The starting design is an 87-residue minibinder that lays its second and fourth helices across a loop-rich surface of a gamma-glutamylcyclotransferase family protein from Gammaproteobacteria.

Target sequence: MAGFLLSGVSIDGAGAVRVFVYGTLRKGQANHGQLRSAEFLGRHRTEPEFRMLDLGPYPGVARGGRTAITGEVYAINQTILVRLDRLEDYPQTYDRERLATPWGPAFIYLYRWPTLDSPTVASGDWPSHRARRS

Starting design: MLSIAELIEEFRRLVEAGAEEERIVQQAFHIGRELWVRRVSSEEAERVKEEIEQILREAGGEAAKYIDLLRKIFERAIRAIRRREAQ

On the binder's helix 2, Glu21, Glu22, Val25, Gln26 and Phe29 gather around the target's Trp113, while Arg33 and Trp36 meet the target stretch from Asp54 to Pro57. On helix 4, Lys72 and Arg76 form salt bridges with the target's Asp89 and Glu88, respectively. All structures and binding effects here are model predictions, so experiments might show something different.

Q: The binder's Gly32 has no steady target contact, while Arg33 pairs with the charge of the target's Asp54, hydrogen-bonds to its backbone and touches Leu55 and Pro119. What happens with valine in place of Gly32 and tyrosine in place of Arg33?

A: The variant ranks higher than the start and becomes the current lead. Val32 reaches the target's Pro57, and Tyr33 lies against Asp54, Leu55, Gly56 and Pro119. Elsewhere, the binder's Phe29 meets Tyr58, its Arg83 meets Ala30, and its Trp36 trades contact with Arg133 for a hydrogen bond to the Gly56 backbone. Broader packing may outweigh the lost salt bridge, though the substitutions' shares cannot be separated here.

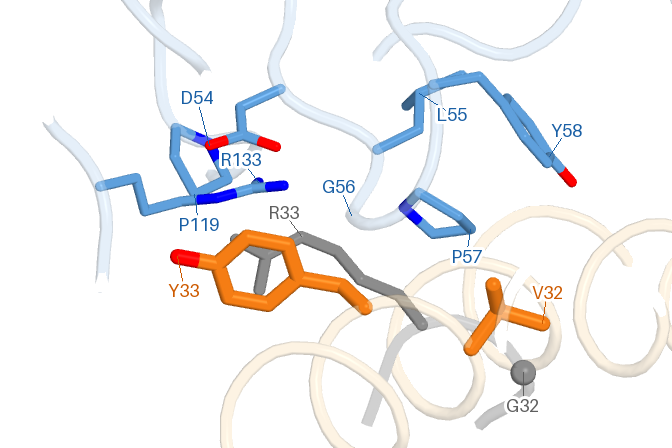
Valine in place of Gly32 and tyrosine in place of Arg33, with old side chains gray, new ones orange, and target residues including Asp54, Pro57 and Pro119 blue. Here and below, any dashes link polar atoms that lie close in one sampled model; a bond that most other predictions lack is treated as absent in the text.

Q: Glu22 on the binder's helix 2 rests against the target's Trp113. How does leucine in place of Glu22 fare?

A: The predicted effect is strongly negative, and the binder cannot be placed reliably. A hydrophobic side chain seems a natural partner for tryptophan, but this position may need a charged end that is comfortable in water.

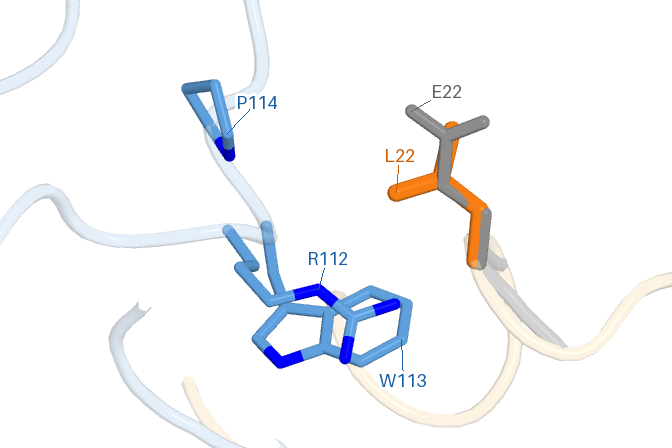
Leucine in place of Glu22, laid onto the earlier pose beside the target's Arg112, Trp113 and Pro114.

Q: The binder's Tyr33 covers the target's Asp54 to Gly56 and Pro119, and its Lys72 pairs with Asp89. What about asparagine in place of Tyr33 with arginine in place of Lys72?

A: This is a poorer predicted binder than the current lead. Asn33 hydrogen-bonds to the Asp54 backbone and touches Leu55, but misses Gly56 and Pro119. Arg72 keeps the salt bridge and also presses against Asp89, so the missing ring is the likelier cause.

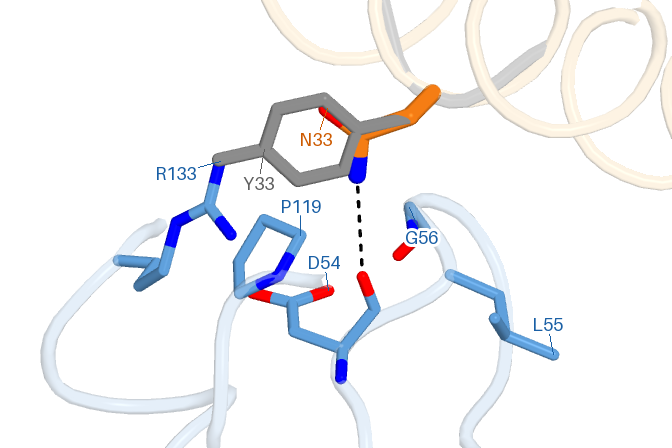
Asparagine in place of Tyr33, near the target's Asp54, Leu55, Gly56 and Pro119.

Q: The binder's Glu22 touches the target's Trp113, whereas its loop residue Arg39 makes no lasting contact. What follows from glutamine in place of Glu22 and glutamate in place of Arg39?

A: The pair ranks far lower, with no dependable bound arrangement. Either neutralizing position 22 or reversing the loop residue's charge could be responsible.

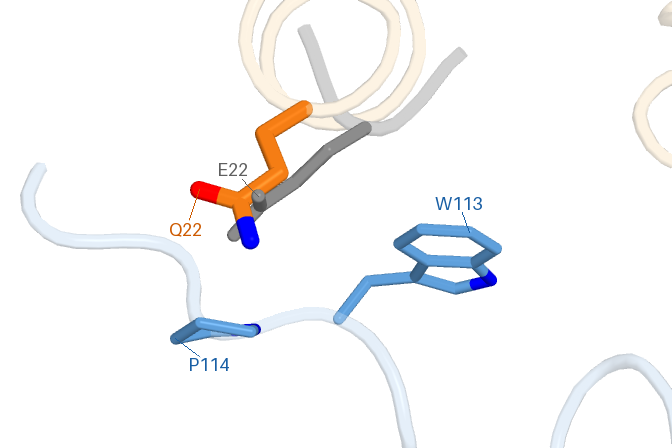
Glutamine in place of Glu22, beside the target's Trp113 and Pro114.

Q: What does threonine in place of Tyr33 do, where the binder's ring spans the target's Asp54, Leu55, Gly56 and Pro119?

A: It is computed to be highly unfavorable, and the binder's position becomes uncertain. A short, branched side chain probably cannot cover the same surface, and threonine also suits helices less well.

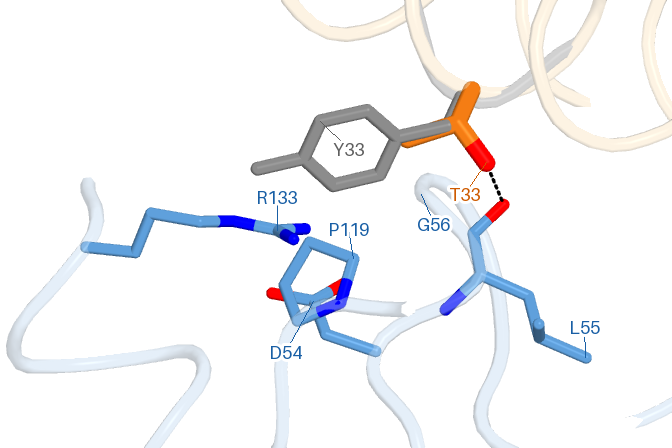
Threonine in place of Tyr33, with the target's Asp54, Leu55, Gly56 and Pro119.

Q: On the binder's helix 4, Arg76 lies against the target's Tyr58 and pairs with Glu88, while Arg83 touches the target's Ala30. How do lysine in place of Arg76 and leucine in place of Arg83 compare?

A: They rank lower than the current lead. Lys76 keeps those contacts and adds a hydrogen bond to the target's Leu87 backbone, but Leu83 only grazes Ala30. The binder's Gln26 also loses its packing against Trp113, despite added contacts elsewhere. These losses may matter more than the gains, though the contacts do not settle the cause.

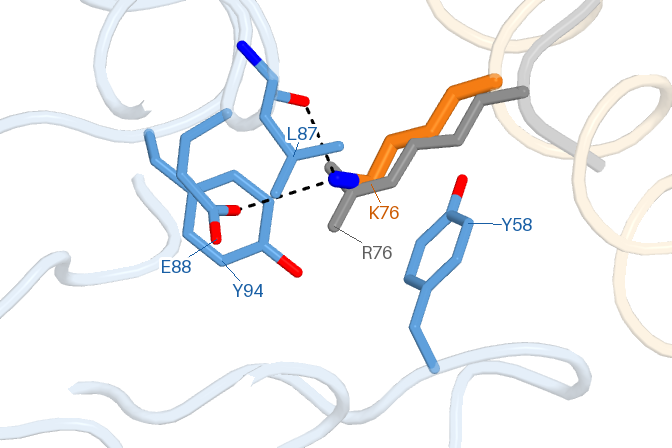
Lysine in place of Arg76, among the target's Tyr58, Leu87, Glu88 and Tyr94.

Q: The binder's Glu22 meets the target's Trp113, and Leu69 on helix 4 meets the target's Gln92. What comes of arginine in place of Glu22 and glutamine in place of Leu69?

A: The predicted effect is positive, and both substitutions enter the current lead. Arg22 stays against Trp113 and hydrogen-bonds to the backbone of the target's Arg112. Gln69 only brushes Gln92 and Trp113, and the binder's Phe29 leaves Tyr58. Arginine's long stem and hydrogen-bonding tip plausibly suit this loop, although Gln69 may contribute too.

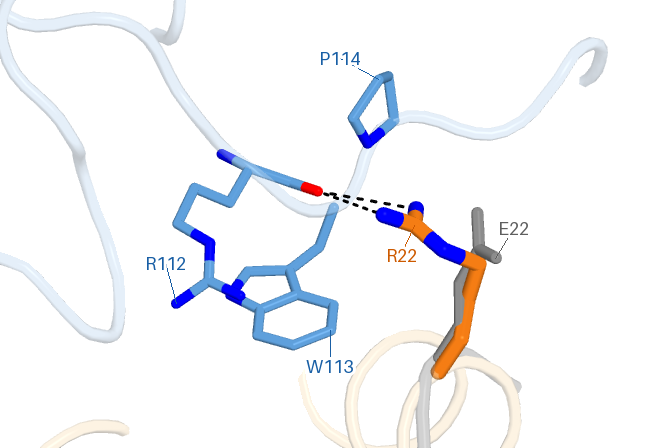
Arginine in place of Glu22, alongside the target's Arg112, Trp113 and Pro114.

Q: The binder's Trp36 covers the target's Gly56 and Pro57 and hydrogen-bonds to the Gly56 backbone, while its Ile73 just reaches Tyr58 and Thr93. What about tyrosine in place of Trp36 and phenylalanine in place of Ile73?

A: The result is a much poorer predicted binder. Tyr36 contacts the target's Gly56, Pro57 and Arg133 without the hydrogen bond, and Phe73 presses on Tyr58 and Thr93. The binder shifts, and its Arg22 loses hold of Arg112 and Trp113. Added bulk at 73 or the smaller ring at 36 may disturb the wider fit.

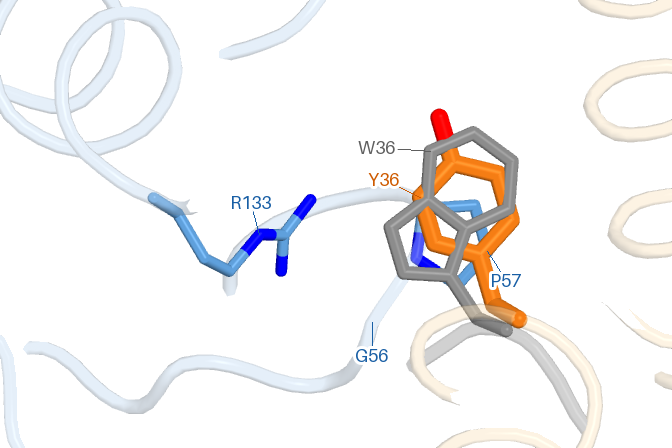
Tyrosine in place of Trp36, near the target's Gly56, Pro57 and Arg133.

Q: The binder's Arg22 bonds to the target's Arg112 backbone and lies along Trp113. How does tryptophan in place of Arg22 rank?

A: Far lower, and no trustworthy complex emerges. As with leucine, a hydrophobic group seems a poor replacement for a flexible, charged one here.

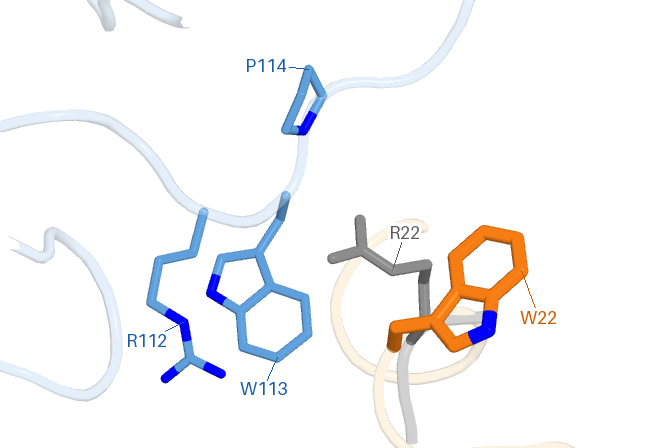
Tryptophan in place of Arg22, laid onto the earlier pose by the target's Arg112, Trp113 and Pro114.

Q: Both Glu21 and Val25 of the binder touch the target's Trp113. What is the effect of threonine in place of Glu21 and tyrosine in place of Val25?

A: Together they are computed to be very unfavorable, leaving the binding geometry unresolved. Tyrosine may crowd Trp113, or threonine may be too short to reach it.

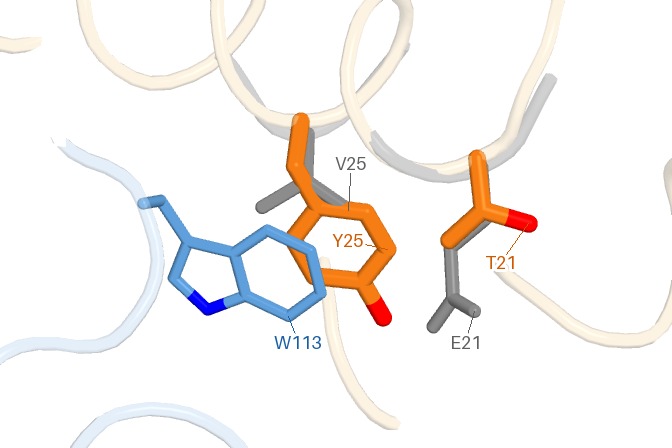
Threonine in place of Glu21 and tyrosine in place of Val25, laid onto the earlier pose around the target's Trp113.

Q: The binder's Tyr33 still rests on the target's Asp54 to Gly56 and Pro119. What happens with the original arginine in place of Tyr33?

A: The variant ranks far below the current lead. The binder adopts a different pose, with Arg33 touching the target's Trp113 and hydrogen-bonding to Thr93 and the Gln92 backbone. This lone substitution indicates that tyrosine itself matters in the current lead, probably because its ring helps seat the helix.

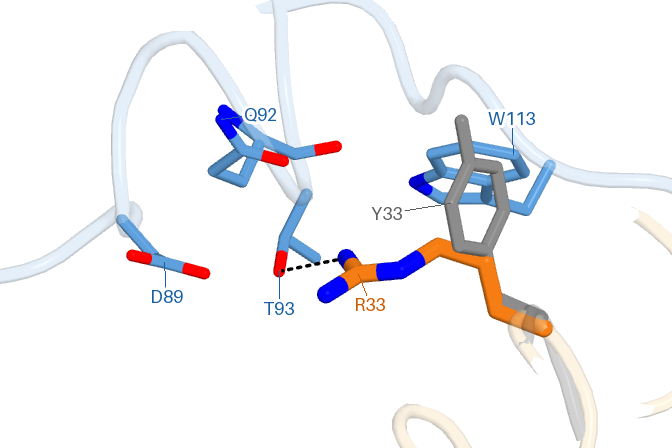
Arginine in place of Tyr33, with the old binder laid onto the new pose near the target's Gln92, Thr93 and Trp113.

Q: The binder's Arg22 engages the target's Arg112 backbone and Trp113, and its Arg83 touches Ala30. What does methionine in place of each arginine bring?

A: A large negative predicted effect. Met22 still contacts Trp113, Met83 still contacts Ala30, and the binder's Phe29 gains Leu55 and Tyr58, but the hydrogen bond to Arg112 is gone. Packing apparently cannot make up for that bond or for the charges removed, though neither position can be singled out.

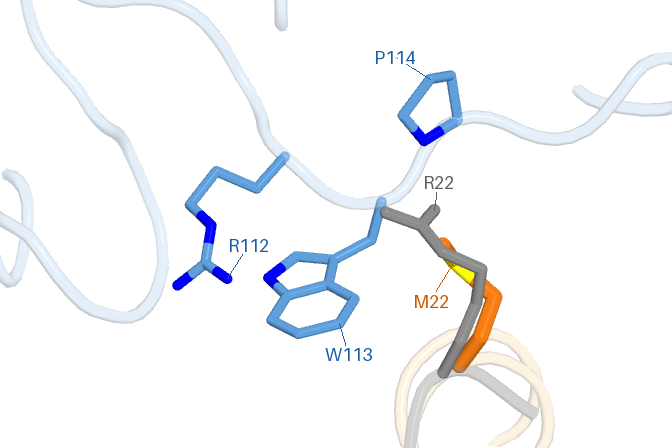
Methionine in place of Arg22, next to the target's Arg112, Trp113 and Pro114.

Q: Gln26 on the binder's helix 2 fits against the target's Trp113 and Thr115 and hydrogen-bonds to the Pro114 backbone. How does asparagine in place of Gln26 do?

A: It makes a far poorer predicted binder, with no convincing placement on the target. Asparagine carries the same amide on a chain one carbon shorter, which suggests that reach is critical.

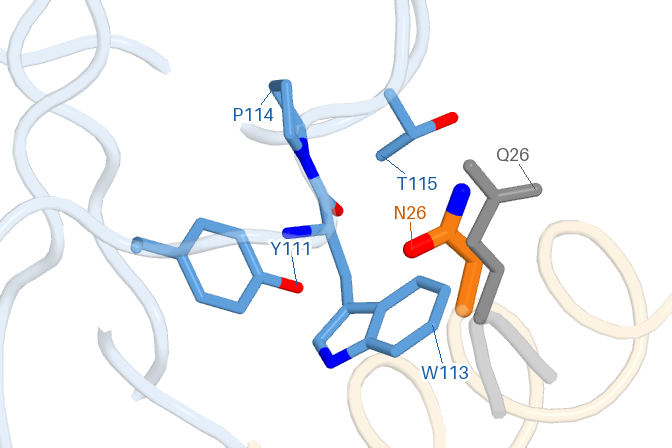
Asparagine in place of Gln26, with the target's Trp113, Pro114 and Thr115.

Q: Ala77 on the binder's helix 4 makes only slight contact with the target's Pro57. What about glutamate in place of Ala77?

A: The substitution is computed to be strongly unfavorable, and the pose is left in doubt. There is probably little room beside the proline, and a carboxylate there would be costly to shield from water.

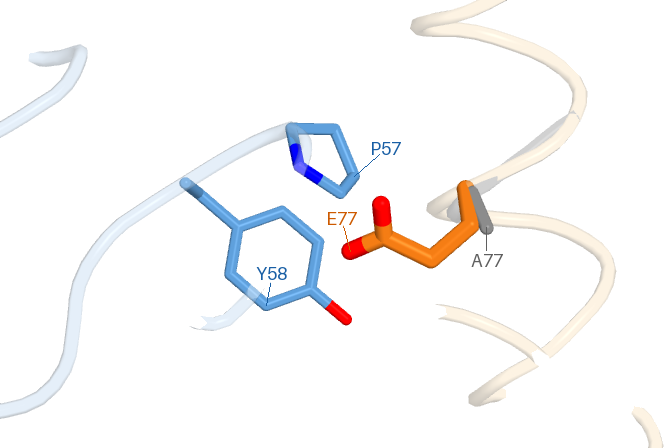
Glutamate in place of Ala77, laid onto the earlier pose near the target's Pro57 and Tyr58.

Q: The binder's Gln26 holds the target loop from Trp113 to Thr115, and its Tyr33 covers Asp54 to Gly56 and Pro119. Where do phenylalanine in place of Gln26 and arginine in place of Tyr33 leave the design?

A: It ranks much lower, without a reliable structure to inspect. Arg33 is already unfavorable alone, so phenylalanine's share is unclear, although its ring cannot supply the hydrogen bond to Pro114.

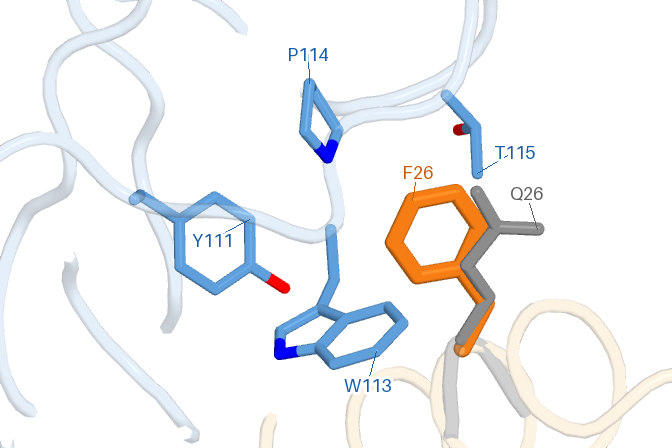
Phenylalanine in place of Gln26, laid onto the earlier pose beside the target's Trp113, Pro114 and Thr115.

Q: What of methionine in place of Gln26, the binder residue that touches the target's Trp113 and Thr115 and bonds to the Pro114 backbone?

A: Its predicted effect is sharply negative. Met26 keeps Thr115 but loses Trp113 and the hydrogen bond, while the binder's Phe29 regains Tyr58. Taken with asparagine, this suggests that the site needs both glutamine's length and its amide.

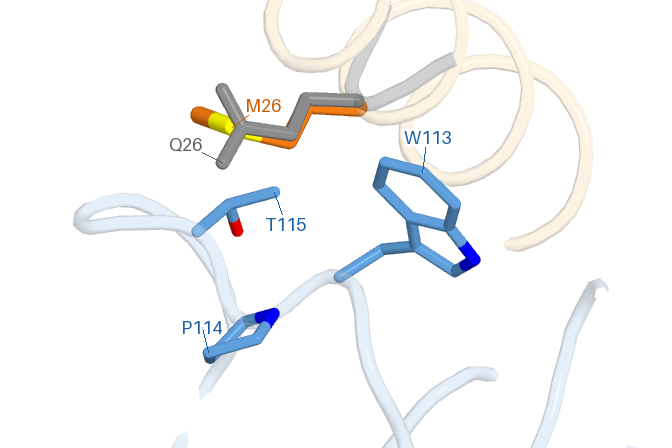
Methionine in place of Gln26, by the target's Trp113, Pro114 and Thr115.

Q: The binder's Trp36 lies over the target's Gly56 and Pro57, bonding to the Gly56 backbone. How does threonine in place of Trp36 fare?

A: This variant ranks far lower, and where it would sit is unclear. Threonine is probably too small to replace the indole, which offers both a broad face for proline and a hydrogen-bond donor.

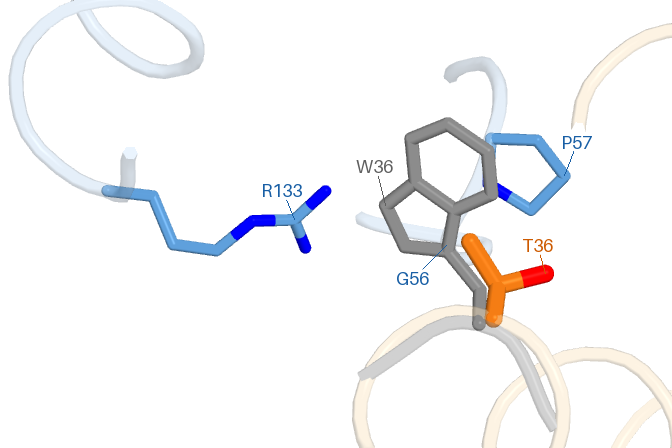
Threonine in place of Trp36, laid onto the earlier pose with the target's Gly56, Pro57 and Arg133.

Q: The binder's Glu21 leans on the target's Trp113. What happens with arginine in place of Glu21?

A: This is a better predicted binder, and it becomes the current lead. Arg21 keeps the Trp113 contact and hydrogen-bonds to the target's Gln92. The binder's Gln69 now bonds to the Gln92 backbone, and its Phe29 exchanges Trp113 for Leu55 and Tyr58. These gains seem to outweigh any repulsion between Arg21 and the target's nearby Arg112.

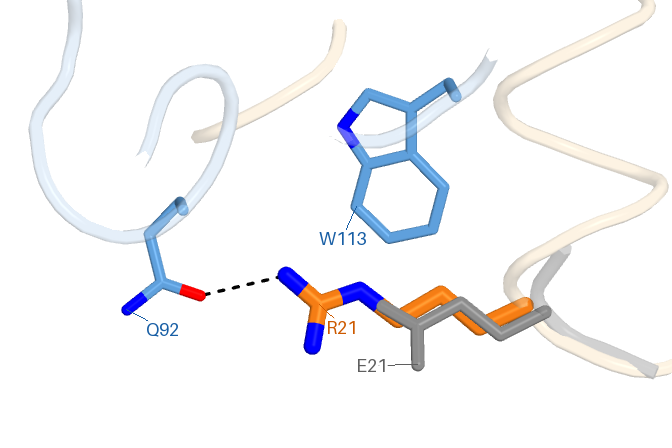
Arginine in place of Glu21, near the target's Gln92 and Trp113.

That variant is the best overall and ranks far higher than the starting design. It carries Arg21, Arg22, Val32, Tyr33 and Gln69, and its interface is predicted with confidence.

Final design: MLSIAELIEEFRRLVEAGAERRRIVQQAFHIVYELWVRRVSSEEAERVKEEIEQILREAGGEAAKYIDQLRKIFERAIRAIRRREAQ

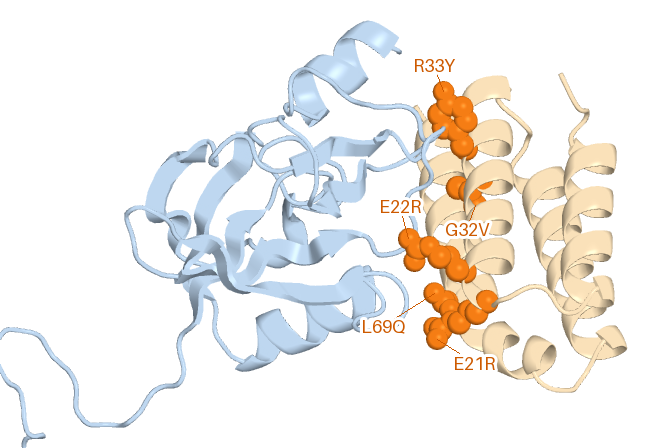
The whole final complex, with the target pale blue, the binder pale orange and the side chains that differ from the start as orange spheres.

The predictions favor a binder whose helix 2 engages both the target's Trp113 loop and its Asp54 to Pro57 stretch. Around Trp113, they favor long polar side chains that pack while hydrogen-bonding: arginine at binder position 21 for Gln92, arginine at 22 for the Arg112 backbone, and glutamine at 26 for the Pro114 backbone, with compact Val25 alongside. Farther along, they favor aromatic coverage, with tyrosine at 33 over Asp54 to Gly56 and Pro119, and tryptophan at 36 over Gly56 and Pro57, accompanied by Val32. The binder's Phe29, never varied, sits between these patches against the target's Leu55, Tyr58, Thr93 and Tyr111.

On helix 4, the best-ranked design keeps positive charges at 72 and 76 opposite the target's Asp89 and Glu88, glutamine at 69 bonding to Gln92 and Thr93, alanines at 77 and 80 near Pro57, and arginine at 83 against Ala30.

The predictions argue against hydrophobic residues at 22, a shorter or nonpolar side chain at 26, giving up the rings at 33 and 36, and glutamate at 77. Larger rings at 25 and 73 are also suspect, though each appears only alongside another substitution.